An arginine on a strand of bovine cellular retinoic acid-binding protein 1 offers a positive charge to a binder, in a site whose helices present mostly hydrophobic side chains. The binder here is an 87-residue miniprotein. Every structure and binding outcome below is computed, not measured.

Target sequence: PNFAGTWKMRSSENFDELLKALGVNAMLRKVAVAAASKPHVEIRQDGDQFYIKTSTTVRTTEINFKVGEGFEEETVDGRKCRSLPTWENENKIHCTQTLLEGDGPKTYWTRELANDELILTFGADDVVCTRIYVRE

Starting binder: MEFKSEKAQRHFNRVKEKLKPYVDEEELEDYAYEVAEGVRILLALQAGNEFVPFSFDSEEEKEEFLDSLSDELFNEALDEVLEIIFN

Backbone model:
């Protein structure tokens, strides 16, 4: 599948509830919900290698990962983890996360191509936040 | 709180200065720590990361974060966080 392209967020559902499940206080949730308004995302893909560039009016940032190889990042609630992205099927990446230290809700994310949309999920235990991106 | 890094201390002091009109002196330091966490959350989400870091593991991690940012980036992010909180 081809995740490559320029994407813009069309919708975000349940992000406040995800953060609440993660124990984030109300002030920080307000900041997070406001900051998660509709960025533009550029994805470049070469096989299993991904480059993702996110642009807002104030900054541009970039990340890289390779599906099948573990890397260190942070969970949705900011705890250090080892992430392992794998192909769940030909159109969907599932990323499991294992905390390096401590306990907390089990977290994961997915990225899926379906019906010309990019579907991003963040999971924390039984709570799921879904974000839908469309091509520009 | 005193940080070893002059840059980290300058950033934290700026948070406290900006909060003085809104927060009693006895709550100022605790509130400033939460606002610094808010800056980190804002920047992580603007970077497009899947996760929202909302706590620091140690004082060393907090100092490393505060020390990692230019004055321009920190001040812009701080102003945005404060606008969200108070507007």
């Amino acid at each position: 599948p081809n995740f490559a392209g320029t994407w813009k967020m069309r919708s975000s559902e349940n992000f406040d509830e995800l953060l609440k499940a993660l124990g984030v206080n109300a002030m920080l949730r307000k900041v997070a919900v406001a900051a998660a308004s509709k960025p533009h995302v550029e994805i470049r893909q070469d096989g299993d290698q991904f480059y993702i560039k996110t642009s807002t009016t104030v900054r541009t940032t970039e990340i890289n990962f390779k599906v099948g190889e573990g890397f260190e990042e942070e969970t949705v609630d900011g705890r250090k983890c080892r992430s392992l992205p794998t192909w769940e099927n030909e159109n969907k990446i599932h990323c499991t996360q294992t905390l390096l230290e401590g306990d907390g809700p089990k977290t994961y994310w997915t990225r899926e191509l379906a019906n010309d949309e990019l579907i991003l999920t963040f999971g924390a235990d039984d709570v799921v936040c879904t974000r839908i991106y469309v091509r520009e | 709180m005193e940080f070893k890094s002059e840059k980290a201390q300058r950033h934290f002091n700026r948070v406290k200065e900006k909060l003085k009109p809104y927060v009693d002196e006895e709550e100022l330091e605790d509130y400033a720590y939460e606002v610094a966490e808010g800056v980190r959350i804002l920047l992580a989400l603007q970077a497009g990361n899947e996760f929202v870091p909302f706590s620091f593991d140690s004082e060393e991690e907090k100092e490393e974060f505060l020390d990692s940012l230019s004055d321009e980036l920190f001040n812009e992010a701080l102003d945005e966080v404060l606008e969200i909180i108070f507007n």

At the outset, binder Glu50 forms a salt bridge with that arginine, Arg111. From the same loop, Phe51 rests against target Thr75 and Val76, and Phe54 against target Val24 and Asp77. The binder's second and fourth helices cover the target's helical stretch from Met27 to Ala35. Each mutant is made from the incumbent, the best binder so far.

## Positive charges in the loop

Changing glutamate 50 to lysine, phenylalanine 51 to arginine and isoleucine 84 to glutamine brings a large predicted loss. The mutant cannot be placed reliably on the target. It plausibly suffers from offering like charges to target Arg111 while giving up hydrophobic contacts in both the loop and the fourth helix.

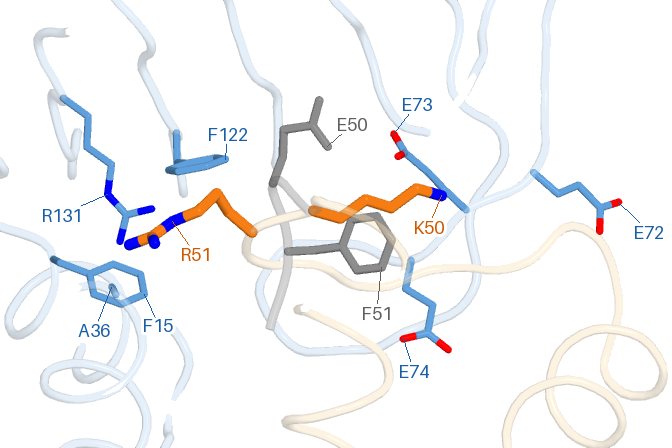
Glutamate 50 to lysine and phenylalanine 51 to arginine, overlaid on the earlier pose, with old side chains gray, new ones orange and target residues, including Glu74 and Phe122, blue. These views use one predicted model apiece and draw its polar contacts as dashes; some don't hold up in repeat predictions, and the text doesn't count them.

## Positions 40, 48 and 54

With arginine 40 to proline, glycine 48 to tyrosine and phenylalanine 54 to isoleucine, predicted binding is weaker. The pose is uncertain. Binder Arg40 has no lasting target contact, but proline may disrupt its helix, and isoleucine may not reproduce the ring's fit against target Val24 and Asp77.

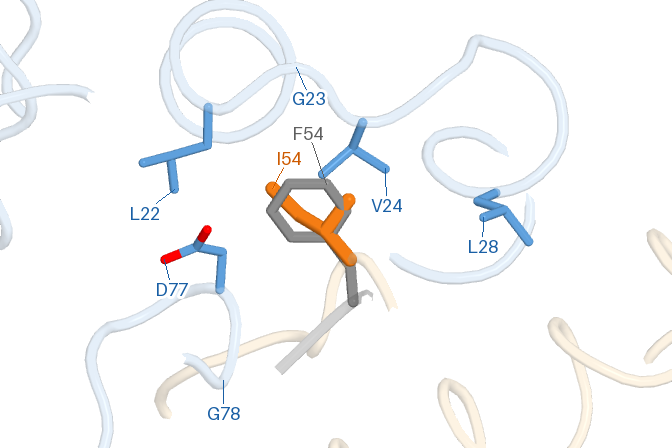
Phenylalanine 54 to isoleucine, with target Val24, Leu28 and Asp77.

## Two methionines and a histidine

The mutant combining glutamate 50 to methionine, phenylalanine 51 to histidine and isoleucine 84 to methionine ranks worse. No dependable complex emerges. Methionine has glutamate's reach but no charge to pair with target Arg111, which could account for part of the loss.

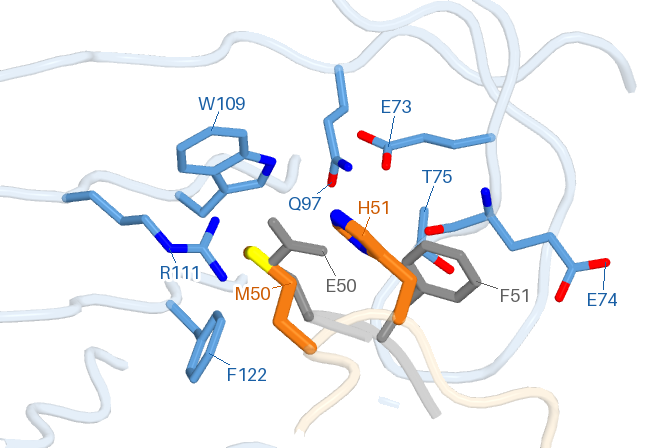
Glutamate 50 to methionine and phenylalanine 51 to histidine, with target Thr75 and Arg111.

## Position 34

Changing glutamate 34 to leucine gives a predicted gain. On the binder's second helix, glutamate only grazes target Asn25, Met27 and Leu28, whereas leucine settles against all three. This largely nonpolar patch apparently prefers hydrocarbon to a carboxylate that is costly to strip of water. Leu34 is carried forward.

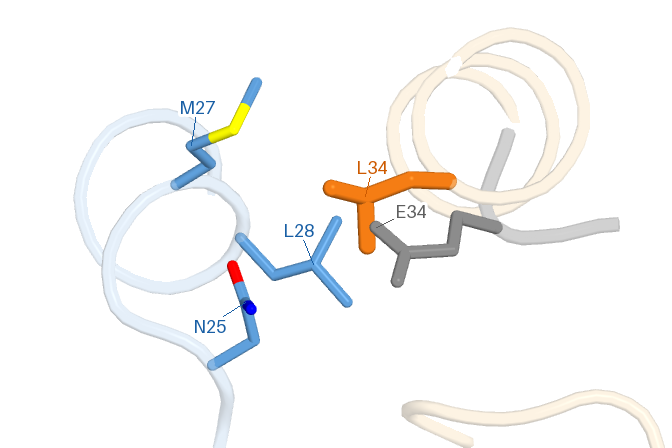
Glutamate 34 to leucine, with target Asn25, Met27 and Leu28.

## Along the second helix

Predicted binding is far weaker after leucine 42 to asparagine, leucine 45 to methionine and glutamine 46 to serine. In the incumbent, the two leucines cover target Val31, Ala32 and Ala35, and Gln46 brushes target Ser37. Without a trustworthy new pose, the contacts cannot show which replacement is responsible.

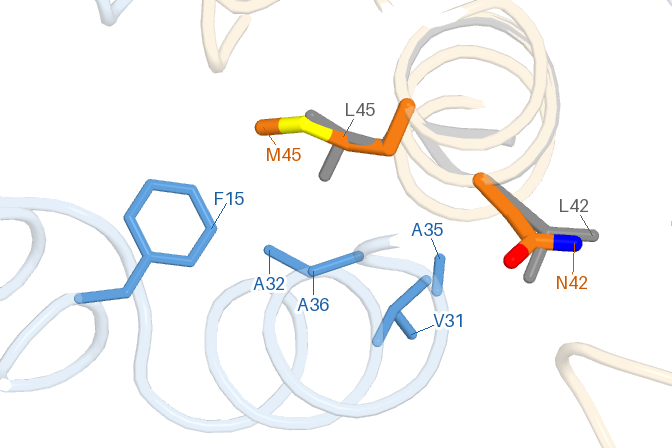
Leucine 45 to methionine and leucine 42 to asparagine, overlaid on the earlier pose, with target Val31, Ala32 and Ala35.

## The loop proline

Changing proline 53 to serine leaves the ranking essentially unchanged. Either residue only skims target Asp77 and Gly78, suggesting that proline's rigid ring is dispensable. Binder Glu50 loses a contact with target Phe122 at no evident cost. The incumbent stays.

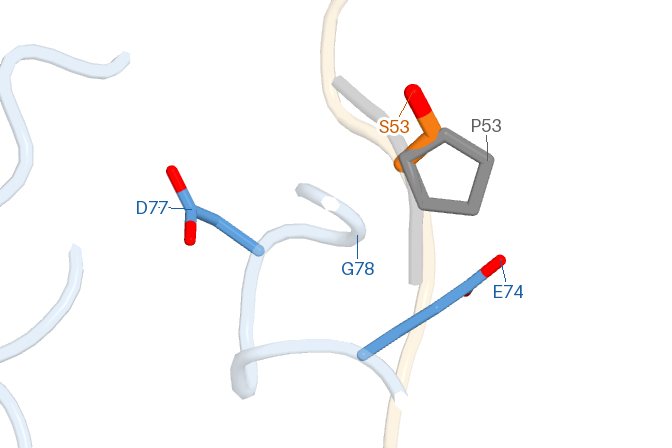
Proline 53 to serine, with target Asp77 and Gly78.

## Positions 42, 49 and 85

A large predicted loss follows leucine 42 to asparagine, asparagine 49 to phenylalanine and isoleucine 85 to leucine. In the incumbent, Leu42 and Ile85 both lean on target Val31, while Asn49 hardly reaches target Arg59. The mutant's placement is unresolved, and so is the cause.

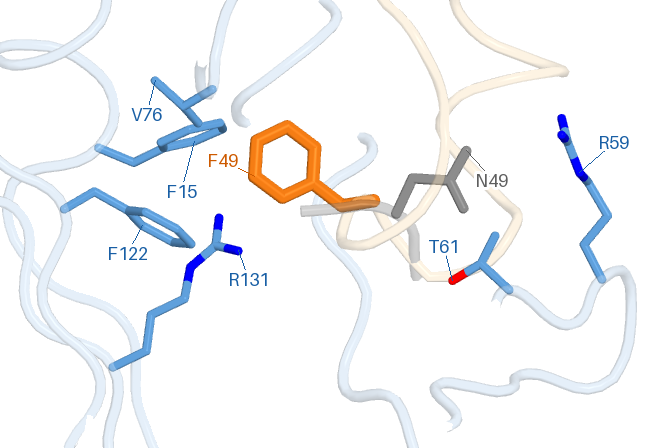
Asparagine 49 to phenylalanine, overlaid on the earlier pose, with target Arg59 and Thr61.

## Positions 37, 41 and 46

Together, glutamate 37 to tyrosine, isoleucine 41 to valine and glutamine 46 to lysine rank worse. Tyr37 still meets target Leu28, Val41 trades target Leu28 for Val31, and Lys46 remains peripheral. These modest shifts along the binder's second helix do not explain the result.

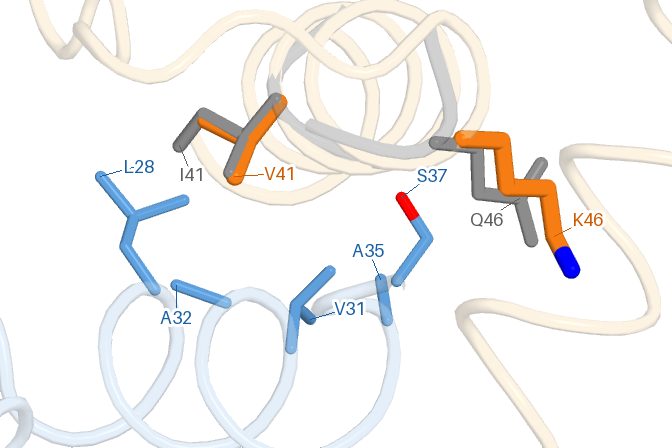
Isoleucine 41 to valine and glutamine 46 to lysine, with target Leu28, Val31 and Ser37.

## Shorter side chains

Trimming leucine 34 to alanine, glutamate 50 to aspartate and isoleucine 85 to valine makes predicted binding much weaker. No reliable pose results. Binder Glu50 reaches target Arg111, Phe122 and Tyr133 in the incumbent, and aspartate may fall short despite keeping the charge. The other replacements probably leave target Met27 less covered.

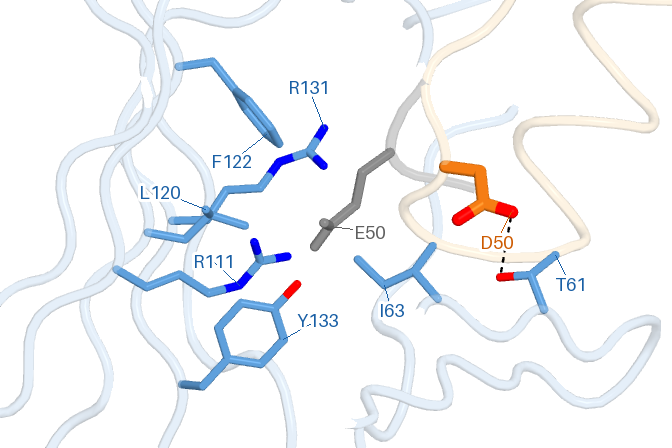
Glutamate 50 to aspartate, with target Arg111, Phe122 and Tyr133.

## Positions 50, 52 and 53

Changing glutamate 50 to glutamine, valine 52 to asparagine and proline 53 to tyrosine produces a predicted loss. The new arrangement is uncertain. Neutral glutamine cannot form the salt bridge, and the other replacements might disturb the backbone hydrogen bonds from binder Val52 to target Val76 and Gly78.

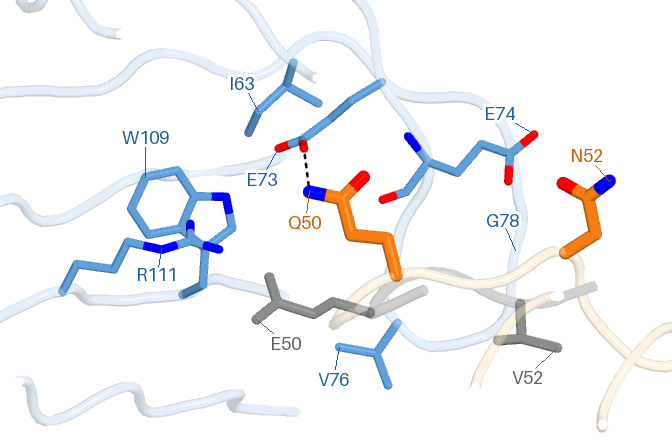
Glutamate 50 to glutamine and valine 52 to asparagine, with target Val76, Gly78 and Arg111.

## Positions 38, 45 and 51

With glycine 38 to alanine, leucine 45 to methionine and phenylalanine 51 to asparagine, predicted binding is stronger. Alanine's methyl meets target Val31. The longer, flexible methionine keeps target Ala32 and Ala35 and extends to Phe15 and Ala36. Asparagine gives up the ring's contacts with target Val76 and Phe122 but hydrogen-bonds to the target backbone at Glu74 and Thr75. Any of these could contribute, and all three join the incumbent.

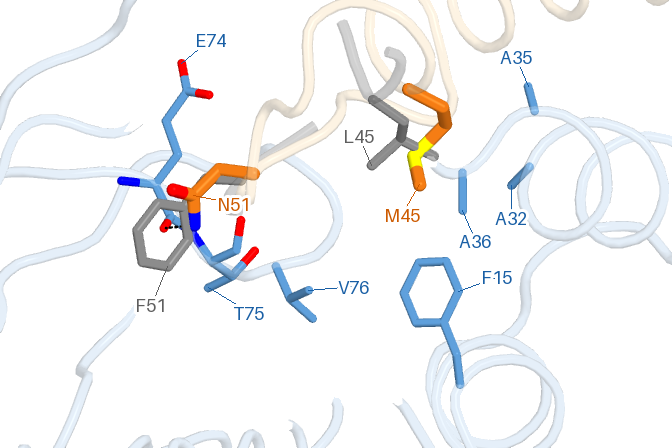
Leucine 45 to methionine and phenylalanine 51 to asparagine, with target Phe15, Ala36, Glu74 and Thr75.

## Positions 41, 49 and 85

The mutant carrying isoleucine 41 to valine, asparagine 49 to phenylalanine and isoleucine 85 to leucine ranks better. Phe49 lies along target Arg59 and adds Thr61, Leu85 preserves contact with target Met27 and Val31, and Val41 releases target Leu28. Some hydrogen bonding to target Ser37 also disappears, so the contacts give no clear explanation. All three replacements are kept.

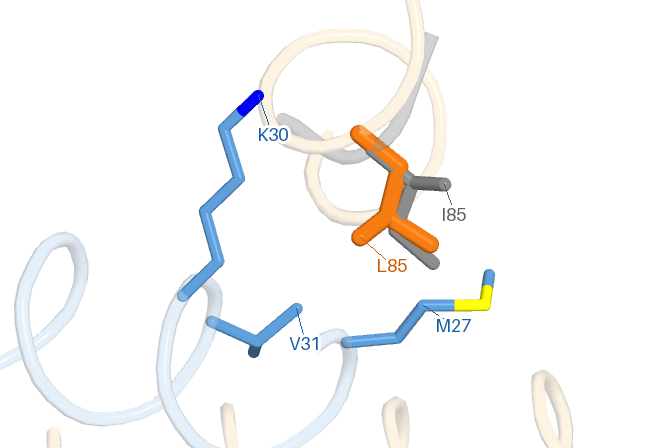
Isoleucine 85 to leucine, with target Met27, Lys30 and Val31.

## Three polar residues

Changing leucine 42 to asparagine, phenylalanine 49 to aspartate and proline 53 to serine yields a large predicted gain. Asp49 forms a salt bridge with target Arg59. Asn42 largely withdraws from target Val31 and Ala35, Ser53 stays marginal, and binder Met45 and Gln46 between them gain backbone hydrogen bonds with target Ala35 and Ser37. The charge pair and the reseated helix are both plausible causes, though neither is isolated. This becomes the incumbent.

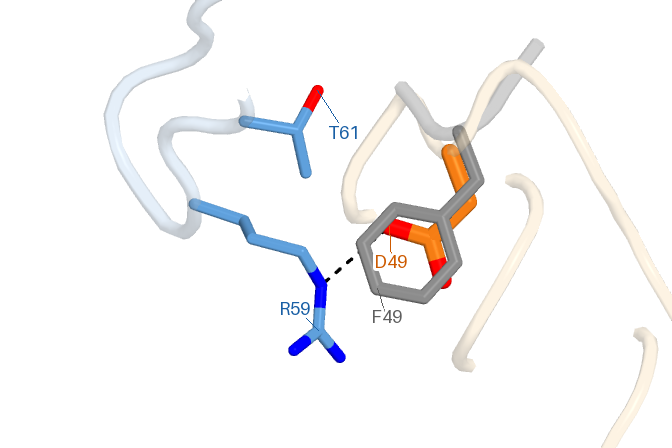
Phenylalanine 49 to aspartate, with target Arg59 and Thr61.

## A proline and two leucines

After asparagine 42 to proline, methionine 45 to leucine and valine 52 to leucine, the design ranks far worse. It has no convincing placement. Proline may distort the second helix, while leucine probably surrenders methionine's reach to target Phe15 and Ala36.

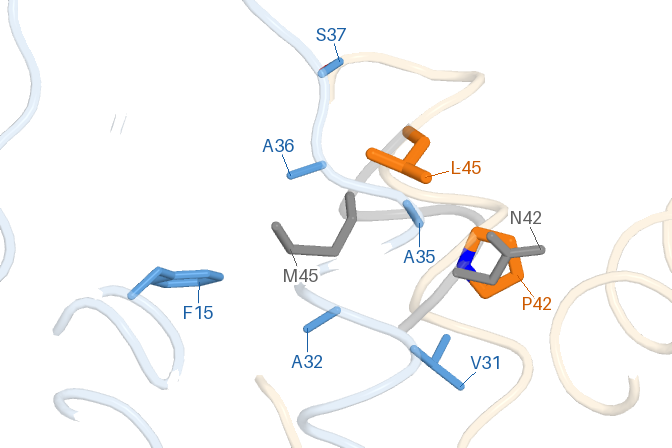
Methionine 45 to leucine and asparagine 42 to proline, overlaid on the earlier pose, with target Phe15, Ala35 and Ala36.

## Positions 34, 53 and 84

Predicted binding is much weaker with leucine 34 to isoleucine, serine 53 to phenylalanine and isoleucine 84 to valine. Val84 retains its predecessor's contacts, but Ile34, branched nearer the backbone, loses target Asn25 and Leu28. Phe53 presses against target Glu74 and Gly78, while binder Asn51 loses its hydrogen bonds, perhaps displaced by the ring.

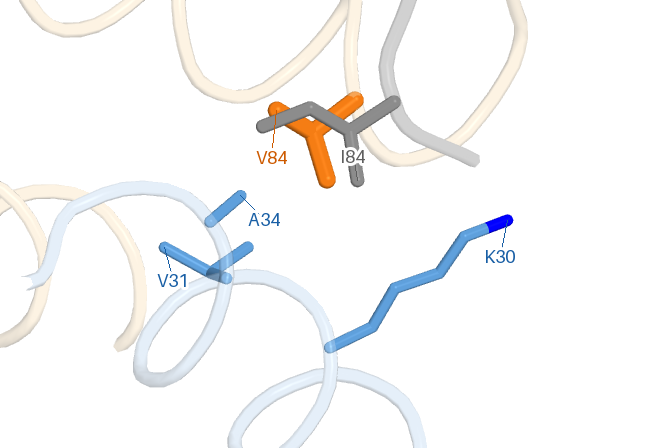
Isoleucine 84 to valine, with target Lys30, Val31 and Ala34.

## Positions 45, 51 and 54

Changing methionine 45 to leucine, asparagine 51 to tyrosine and phenylalanine 54 to lysine gives a large predicted loss. The mutant's pose is undetermined. The incumbent's Phe54 nestles among target Leu19, Val24, Leu28 and Ala32, probably a poor home for a charge, and tyrosine is unlikely to reproduce asparagine's hydrogen bonds.

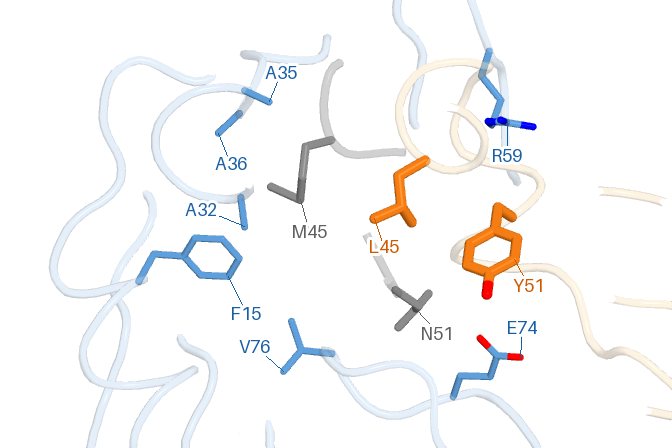
Methionine 45 to leucine and asparagine 51 to tyrosine, overlaid on the earlier pose, with target Phe15, Ala36 and Glu74.

## What the target wants

The best design carries Leu34, Ala38, Val41, Asn42, Met45, Asp49, Asn51, Ser53 and Leu85. It ranks far better than the start and has a confidently predicted interface.

Final binder: MEFKSEKAQRHFNRVKEKLKPYVDEEELEDYAYLVAEAVRVNLAMQAGDENVSFSFDSEEEKEEFLDSLSDELFNEALDEVLEILFN

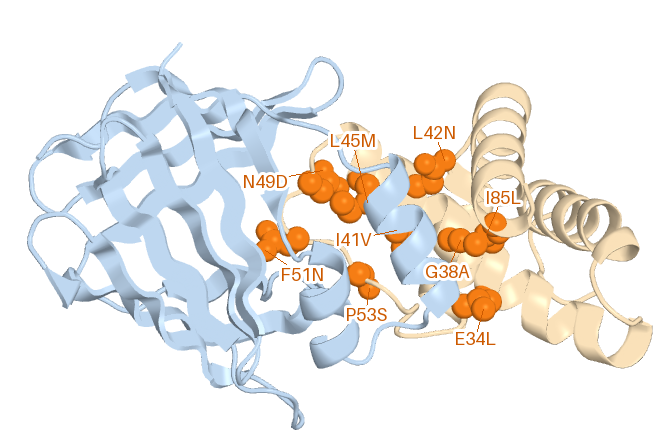
The final complex, with the target pale blue, the binder pale orange and side chains that differ from the start as orange spheres.

Against the target's helices, the predictions favor well-fitted hydrophobic side chains: leucine at binder position 34 over target Met27 and Leu28, methionine at 45 reaching target Phe15, phenylalanine at 54, and aliphatic residues at 81, 84 and 85 around target Val31. Toward the strands they favor a polar binder loop, with Asp49 paired to target Arg59, Glu50 to target Arg111, and Asn51 bonded to the target backbone.

They disfavor replacing binder Glu50 or Phe54, putting proline in the second helix, or adding an aromatic ring at 53. Most of these lessons come from grouped replacements, and context matters: Asn42, Met45 and Leu85 each appear in a large predicted loss as well as in the best design.